Researcher: Which surface of the target, a TonB C-terminal domain-containing protein from an unclassified Mesorhizobium, does this nanobody cover?

Target: MTSLLVVCSVSAHARQAVSVERIGDCLVLPVAAVDNHVKATFEVTLDKAGKVKSITVVSYDPHSEAAAEAARQLSKSVQKCWPPGVKTSPMRITVDLSKT

Starting nanobody: QVQLQESGGGLVQAGGSLRLSCAASGRTSSIIGMGWYRQAPGKEREFVATINRSGRTQYADSVKGRFTISRDNAKNTVYLQMNSLKPEDTAVYYCAAGIVYDPYNGGEYIFKLYWGQGTQVTVSS

This is the structural model for those sequences.
């Protein structure tokens, strides 16, 4: 009974975070993104069925050709692994592989 | 936020076995998955194995059937059981943990990967 009350008090953001964390069921990080300690932000737009309609690289760090290519590879992995049940669109996800 | 400590590395003869451990401390309730990567001298770091919160596993093709990742739910610890070891398995093995959180309370999520310092595995012929 207490767990139902906890669920009822959980915000939509918290429930959506649980859905987004399922990306970990699939995501395999590109070696270049790991080795270059890439931090990249993507904007994800979903269709009405919750499928990825578009994904764009909003920003990436460090600013190098290697990191730019790694960010593009990473965006493809995020799209491939985008979990079902996420309803917020547009949404941003940052993948942070930096040392900090 | 999260610290990872690997242990269990060492020297082993080809055909032998070794068990690596990775203990997580800090904000461990936010971990959505843990895993292992490895890096041999002169080579790029490569994925080895992962286990997510639900217990689902993935393995690199090069280790399937020989390595098993598992988790102790109570201790925030993952293990890599490495059997039938080959000289090609020689590497520094790194534990990694992934965390998803929402620092802005809507519209943006962060997946952050935390790394251990690594443990050396050497397989002699």
């Amino acid at each position: 009974m207490t767990s139902l009350l906890v669920v009822c008090s959980v915000s939509a953001h918290a429930r959506q975070a649980v859905s987004v964390e399922r990306i970990g069921d699939c995501l395999v990080l590109p070696v270049a993104a790991v080795d270059n300690h890439v931090k990249a932000t993507f904007e994800v737009t979903l269709d009405k069925a919750g499928k990825v309609k578009s994904i764009t690289v909003v920003s990436y760090d460090p600013h190098s050709e290697a990191a730019a290519e790694a960010a593009r590879q990473l965006s493809k992995s995020v799209q491939k692994c985008w979990p079902p049940g996420v309803k917020t669109s547009p949404m941003r996800i940052t993948v942070d592989l930096s040392k900090t | 936020q999260v610290q990872l400590q690997e242990s269990g590395g060492g020297l082993v003869q080809a055909g032998g076995s070794l068990r690596l451990s990775c203990a997580a401390s800090g904000r461990t309730s936010s971990i959505i998955g843990m895993g292992w990567y490895r890096q041999a001298p002169g080579k790029e770091r490569e994925f080895v194995a992962t286990i997510n919160r639900s217990g689902r596993t993935q393995y690199a093709d090069s280790v399937k059937g020989r390595f098993t990742i598992s988790r102790d739910n109570a201790k925030n610890t993952v293990y890599l059981q490495m059997n039938s070891l080959k000289p090609e398995d020689t590497a520094v093995y790194y534990c990694a943990a992934g965390i998803v959180y929402d620092p802005y309370n809507g519209g943006e999520y962060i997946f952050k990967l935390y790394w251990g310092q690594g443990t050396q595995v050497t397989v002699s012929s």

Modeller: Numbering sequentially along each chain, it covers the target's strand from M91 to D96, a helix bearing E21 and D25, and nearby hydrophobic residues. The binder's CDR3 loop pairs with the strand, while CDR2 meets the helix. Every structure and outcome here comes from computation, not measurement.

Researcher: Each mutant builds on the best design so far, the baseline. Do S54->H and K112->S leave binding unchanged?

Modeller: No, predicted binding goes down. Binder position 54 only grazes target D25 either way, whereas S112 loses lysine's salt bridge to target D96. That seems the likelier cause, though neither substitution is isolated.

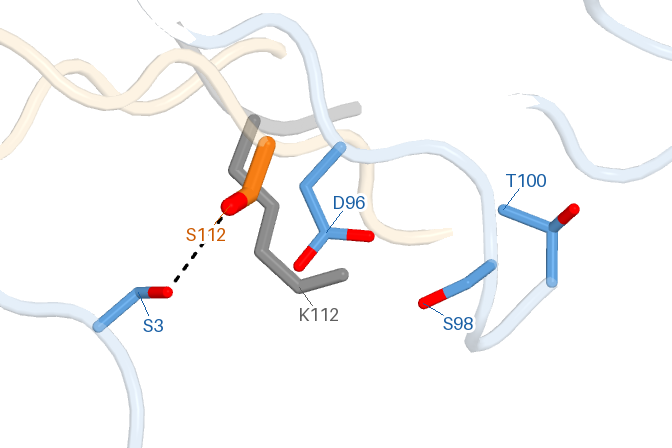
K112->S, old side chain gray and new orange, with target D96, S98 and T100 in blue. Dashes in these pictures mark polar contacts in a single prediction; a bond that most other predictions lack is treated as absent in the text.

Researcher: Does the F111->R mutant retain less affinity than the baseline?

Modeller: Yes, far less is predicted. Binder F111 rests against target L29 and V95 while its backbone pairs with the strand. The mutant has no reliable placement, plausibly because this greasy site cannot accommodate a charge.

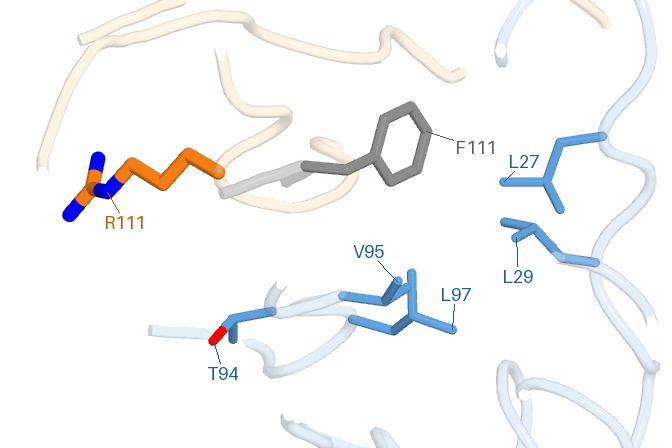
F111->R, overlaid on the baseline pose, with target L27, L29, V95 and L97.

Researcher: Do R53->I and I110->K strengthen the binder's hold?

Modeller: No, modelled binding weakens. Binder I53 loses the salt bridge to target E21. K110 still lies against target T94 but brings positive charge near target K39, and the pose shifts. Either substitution could be responsible.

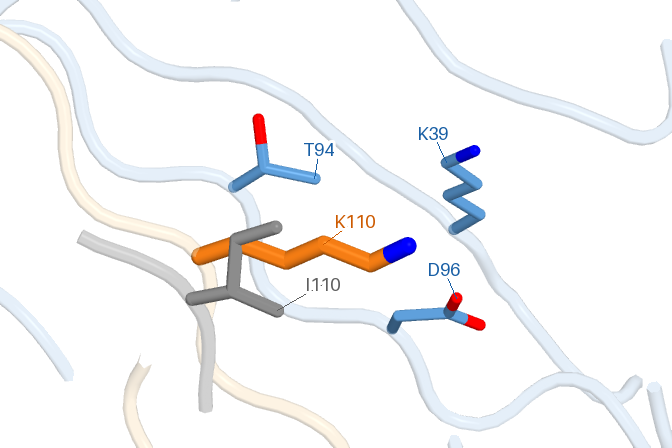
I110->K with target K39, T94 and D96.

Researcher: Describe the change in affinity from L113->V.

Modeller: Predicted affinity rises sharply, making this the baseline. Valine keeps the backbone bond to target D96 and packing against L97, but leaves L29. Binder R56, D102 and G106 gain polar contacts with target D25, H13 and Q16, respectively. Perhaps the shorter side chain lets the loops settle better.

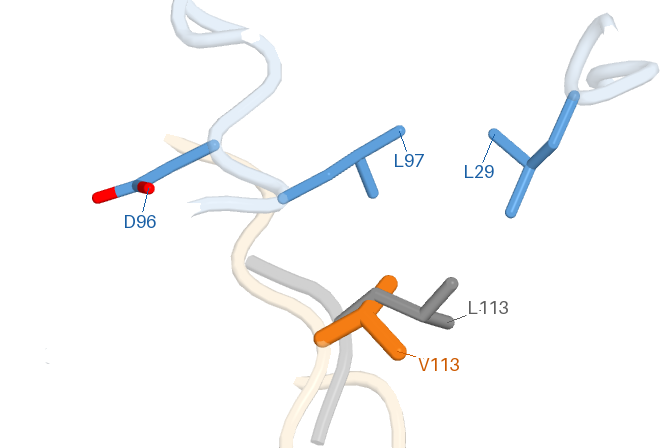
L113->V with target L29, D96 and L97.

Researcher: Which way does affinity move with G106->P?

Modeller: Downward, in the prediction. The glycine backbone's hydrogen bond to target Q16 disappears, as do the new contacts of binder R56 and D102. Proline's rigid ring may distort this part of CDR3.

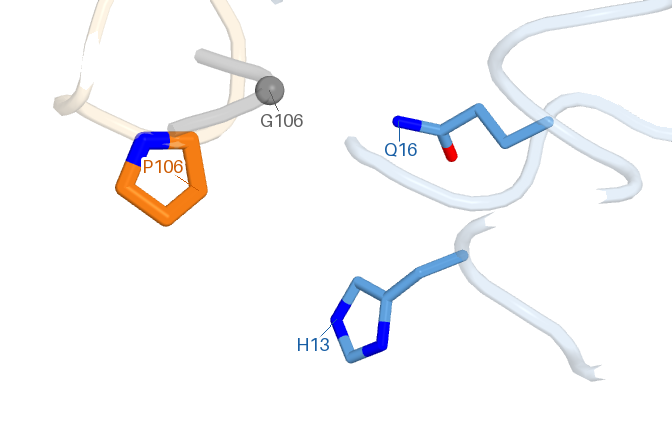
G106->P with target H13 and Q16.

Researcher: How does F111->Q affect the favourability of binding?

Modeller: Computed favourability drops steeply. In this baseline, binder F111 nestles among target V20, I23, G24 and I93. Glutamine yields no dependable pose, suggesting that even an uncharged polar group suits this patch poorly.

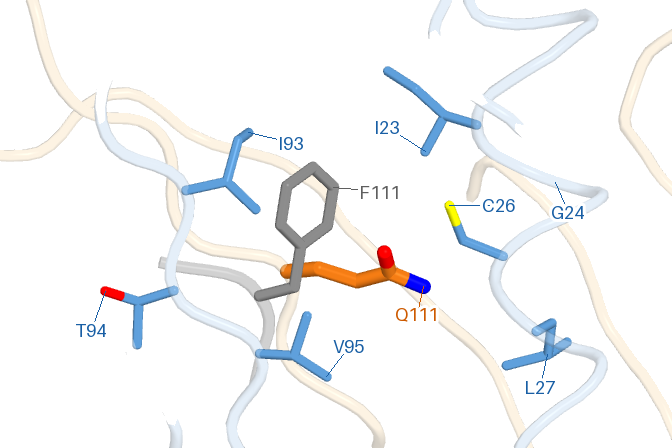
F111->Q with target I23, G24, I93 and V95.

Researcher: Does K112->N leave binding unchanged?

Modeller: No, predicted binding falls greatly. The lysine forms a salt bridge with target D96 and hydrogen bonds with S98 and T100. Shorter, neutral asparagine only brushes D96, so charge and reach probably both matter.

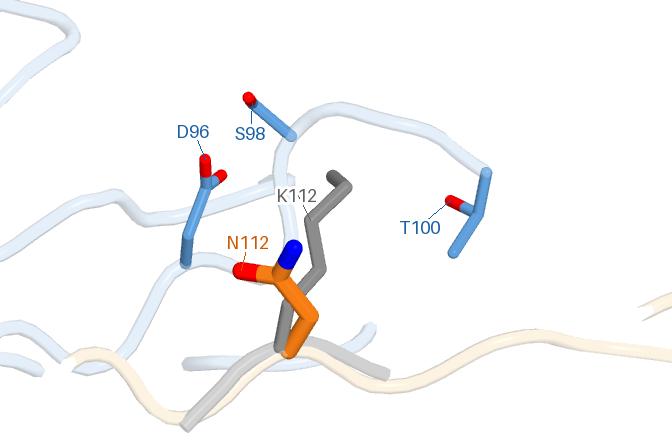
K112->N with target D96, S98 and T100.

Researcher: Does the mutant with I110->F and F111->S retain less affinity?

Modeller: Yes, much less is expected. The original residues cover target T94 and the hydrophobic patch, while the mutant cannot be placed with confidence. Another polar residue at binder 111 is the natural suspect, but F110 may contribute.

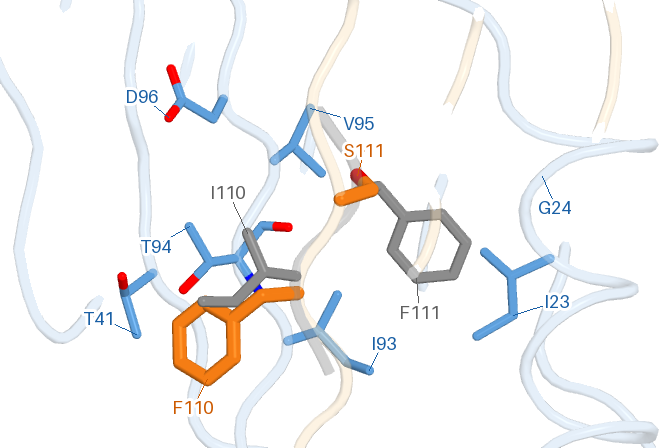
I110->F and F111->S, overlaid on the baseline pose, with target I23, I93, T94 and V95.

Researcher: Do N52->K and Y109->M tighten the binder's grip?

Modeller: No, the predicted grip is far weaker. Binder K52 bonds to the target backbone around D25. M109 keeps the strand pairing and reaches target I23, W82 and I93, but loses tyrosine's hydrogen bond to Q16. Binder D102 and G106 also lose their bonds. These losses may outweigh the gains, with neither substitution singled out.

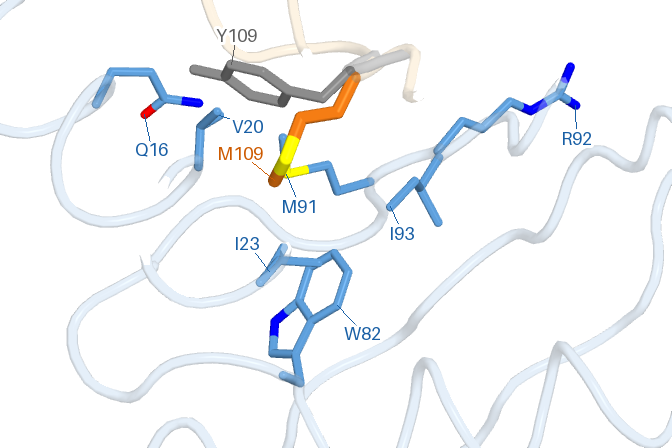
Y109->M with target Q16, V20, I23, W82 and M91.

Researcher: Describe what V113->R does to affinity.

Modeller: Predicted affinity falls. Arginine preserves the backbone bond to target D96 but trades L97 for L29. A long, charged side chain probably fits poorly between these leucines.

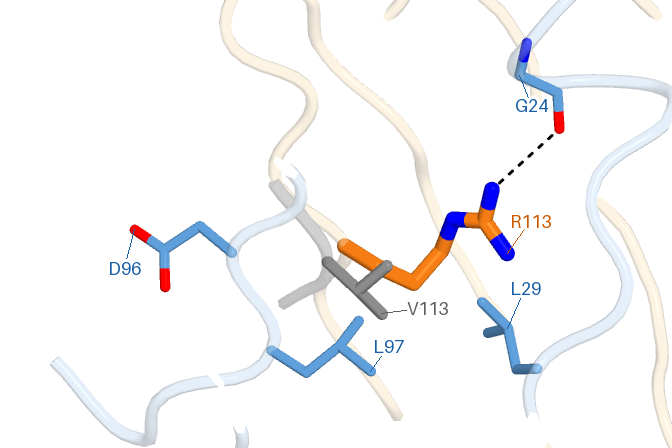
V113->R with target L29, D96 and L97.

Researcher: In which direction do N52->S and G98->L move affinity?

Modeller: Upward, as modelled, and both join the baseline. Serine keeps asparagine's hydrogen bond to target D25, while leucine lightly touches target G24 and L27, where glycine had no lasting contact. Binder framework residues Y37 and E44 gain contacts with target L29 and D35. The broader footprint may help, but the credit cannot be divided.

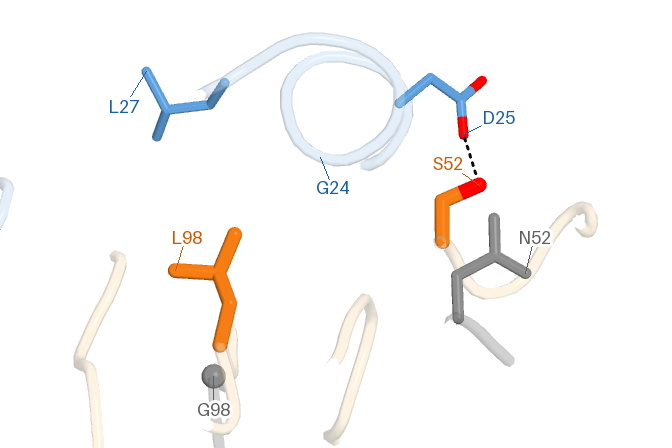
N52->S and G98->L with target G24, D25 and L27.

Researcher: How is the favourability of binding affected by V100->Y?

Modeller: It is essentially unaffected in the prediction, so valine stays. Tyrosine keeps contact with target E21 and adds A17 and V20, but binder G106 loses its bond to target Q16, possibly cancelling the gain.

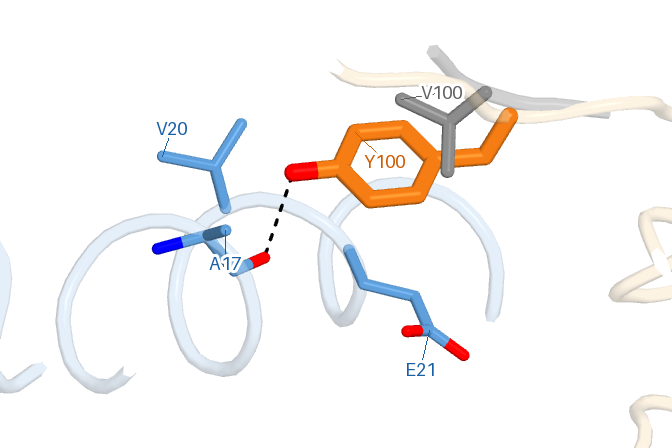
V100->Y with target A17, V20 and E21.

Researcher: Is binding unchanged by S52->H and R56->K?

Modeller: No, computed binding declines. Binder H52 still bonds to target D25, but K56 scarcely reaches it and S54 loses its bond there. Framework contacts with target V28 and L29 also diminish. Crowding by histidine or the loss of arginine's packing could explain it.

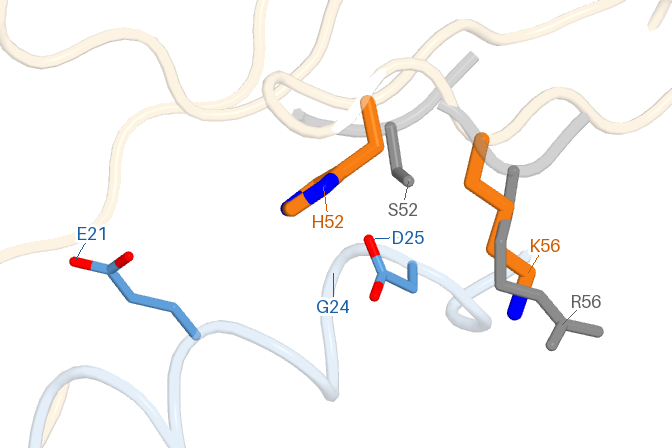
S52->H and R56->K with target E21, G24 and D25.

Researcher: Does the I110->V mutant retain less affinity?

Modeller: No, about the same is predicted, and isoleucine stays. Both branched side chains sit against target T94, so the extra carbon appears dispensable. Binder G106 and Y109 lose contact with target Q16 at no evident cost.

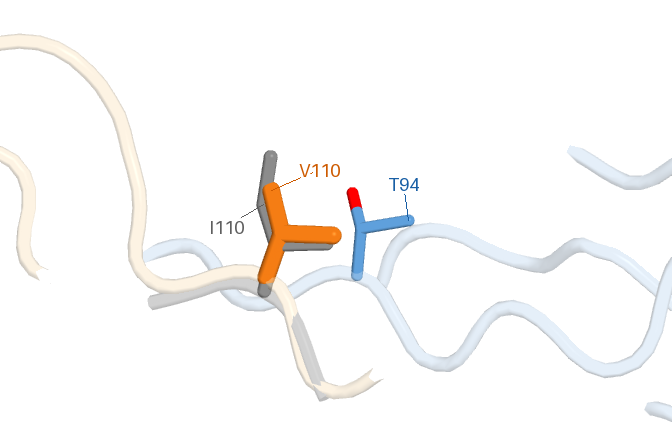
I110->V with target T94.

Researcher: Do F111->I and V113->I strengthen binding?

Modeller: No, modelled binding stays roughly level, and the pair is not kept. Binder I111 holds target I93 and V95 but leaves V20 and I23. I113 still touches target L29 and L97, without the backbone bond to D96. Staying hydrophobic may be what makes these substitutions tolerable.

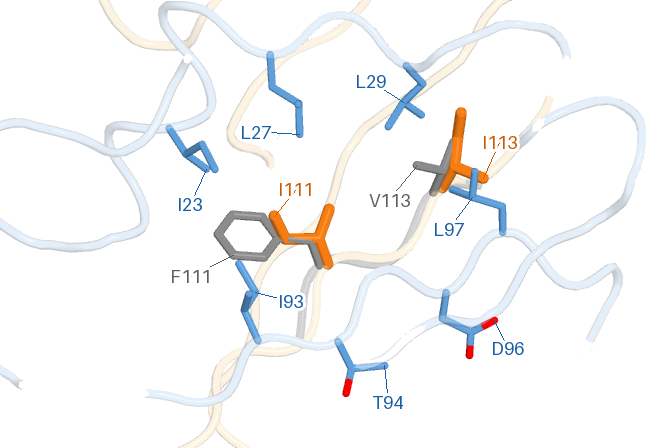
F111->I and V113->I with target I23, L29, I93, D96 and L97.

Researcher: Describe the effect of R56->N on affinity.

Modeller: Predicted affinity holds steady, so arginine remains. Asparagine still lies against target D25 and, like binder Q58, gains a hydrogen bond to its backbone. The contacts do not explain why this brings no benefit.

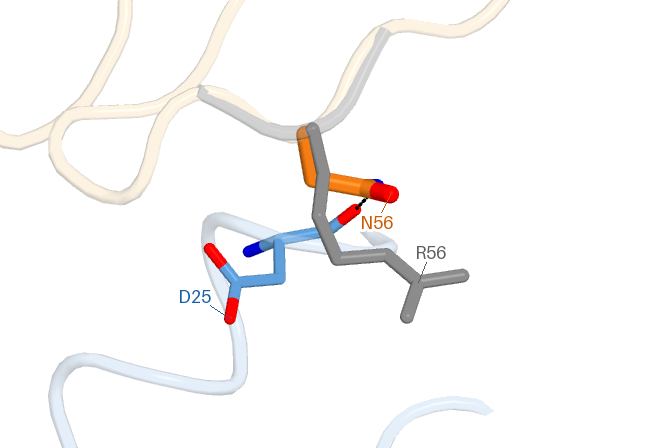
R56->N with target D25.

Researcher: Where does affinity go with S54->R and N105->H?

Modeller: It is predicted to stay put, and the baseline stands. Binder R54 replaces a hydrogen bond to target D25 with a salt bridge, but approaches the target's positive R22. Binder 105 loses its backbone bond to target H13. These effects may offset each other.

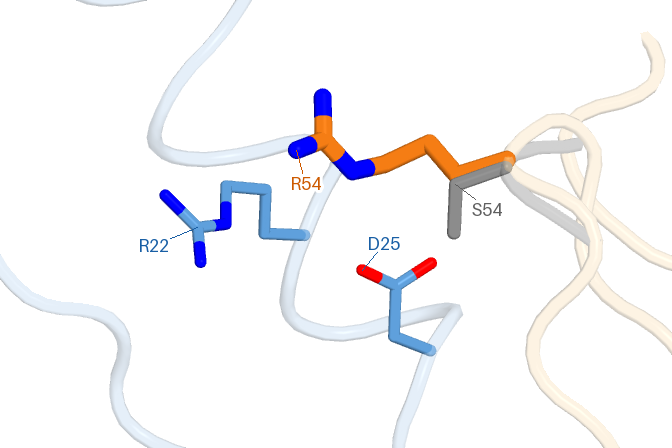
S54->R with target R22 and D25.

Researcher: How do G107->S and F111->I affect the favourability of binding?

Modeller: Computed favourability goes up, and both are kept. Binder S107 preserves the backbone bond to target R92. I111 keeps its strand pairing and touches target I23 and I93, giving up V20 and V95, while binder I32 and K112 gain contacts with target G24 and S98. F111->I was neutral alongside V113->I, but neither pair isolates its effect.

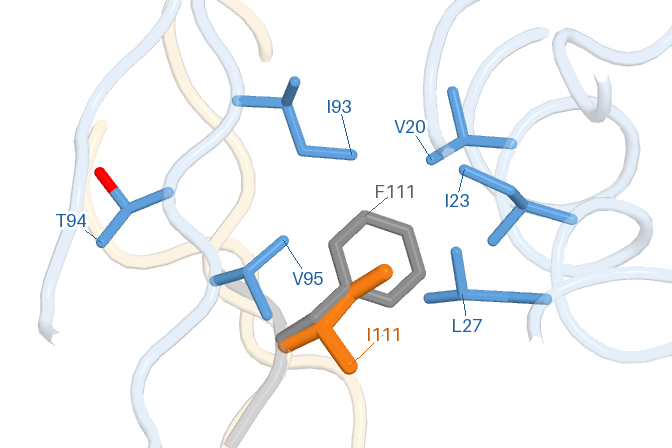
F111->I with target V20, I23, I93 and V95.

Researcher: Which design is best overall?

Modeller: This latest baseline, carrying N52->S, G98->L, G107->S, F111->I and L113->V. Its interface is confidently modelled, and its predicted binding is far better than the starting nanobody's.

Final nanobody: QVQLQESGGGLVQAGGSLRLSCAASGRTSSIIGMGWYRQAPGKEREFVATISRSGRTQYADSVKGRFTISRDNAKNTVYLQMNSLKPEDTAVYYCAALIVYDPYNGSEYIIKVYWGQGTQVTVSS

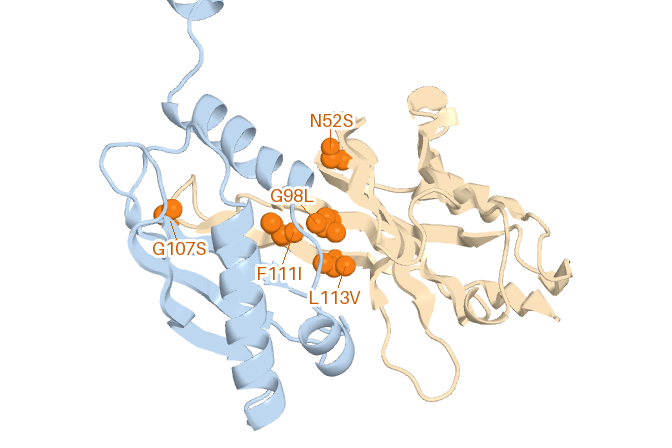
The final complex, with the target pale blue, the binder pale orange and the substituted side chains as orange spheres.

Researcher: What does this target want from a binder?

Modeller: The predictions favour a CDR3 whose positions 107, 109, 111 and 113 pair backbone to backbone with target R92, T94 and D96. Along it, they favour a hydrophobic isoleucine or phenylalanine at 111, lysine at 112 to reach target D96, and compact valine at 113. Isoleucine and valine both serve at 110.

Against the target's helical surface, the favoured binder has flexible G106 and aromatic Y109 near target Q16, R53 opposite target E21, and small polar S52 beside target D25, with L98 against nearby target L27. Apart from G106, that evidence comes from paired substitutions.

The predictions argue against polar or charged residues at binder 111, short neutral ones at 112, arginine at 113 and proline at 106, and possibly against positive charge near target K39. Extra contacts alone do not ensure better predicted binding.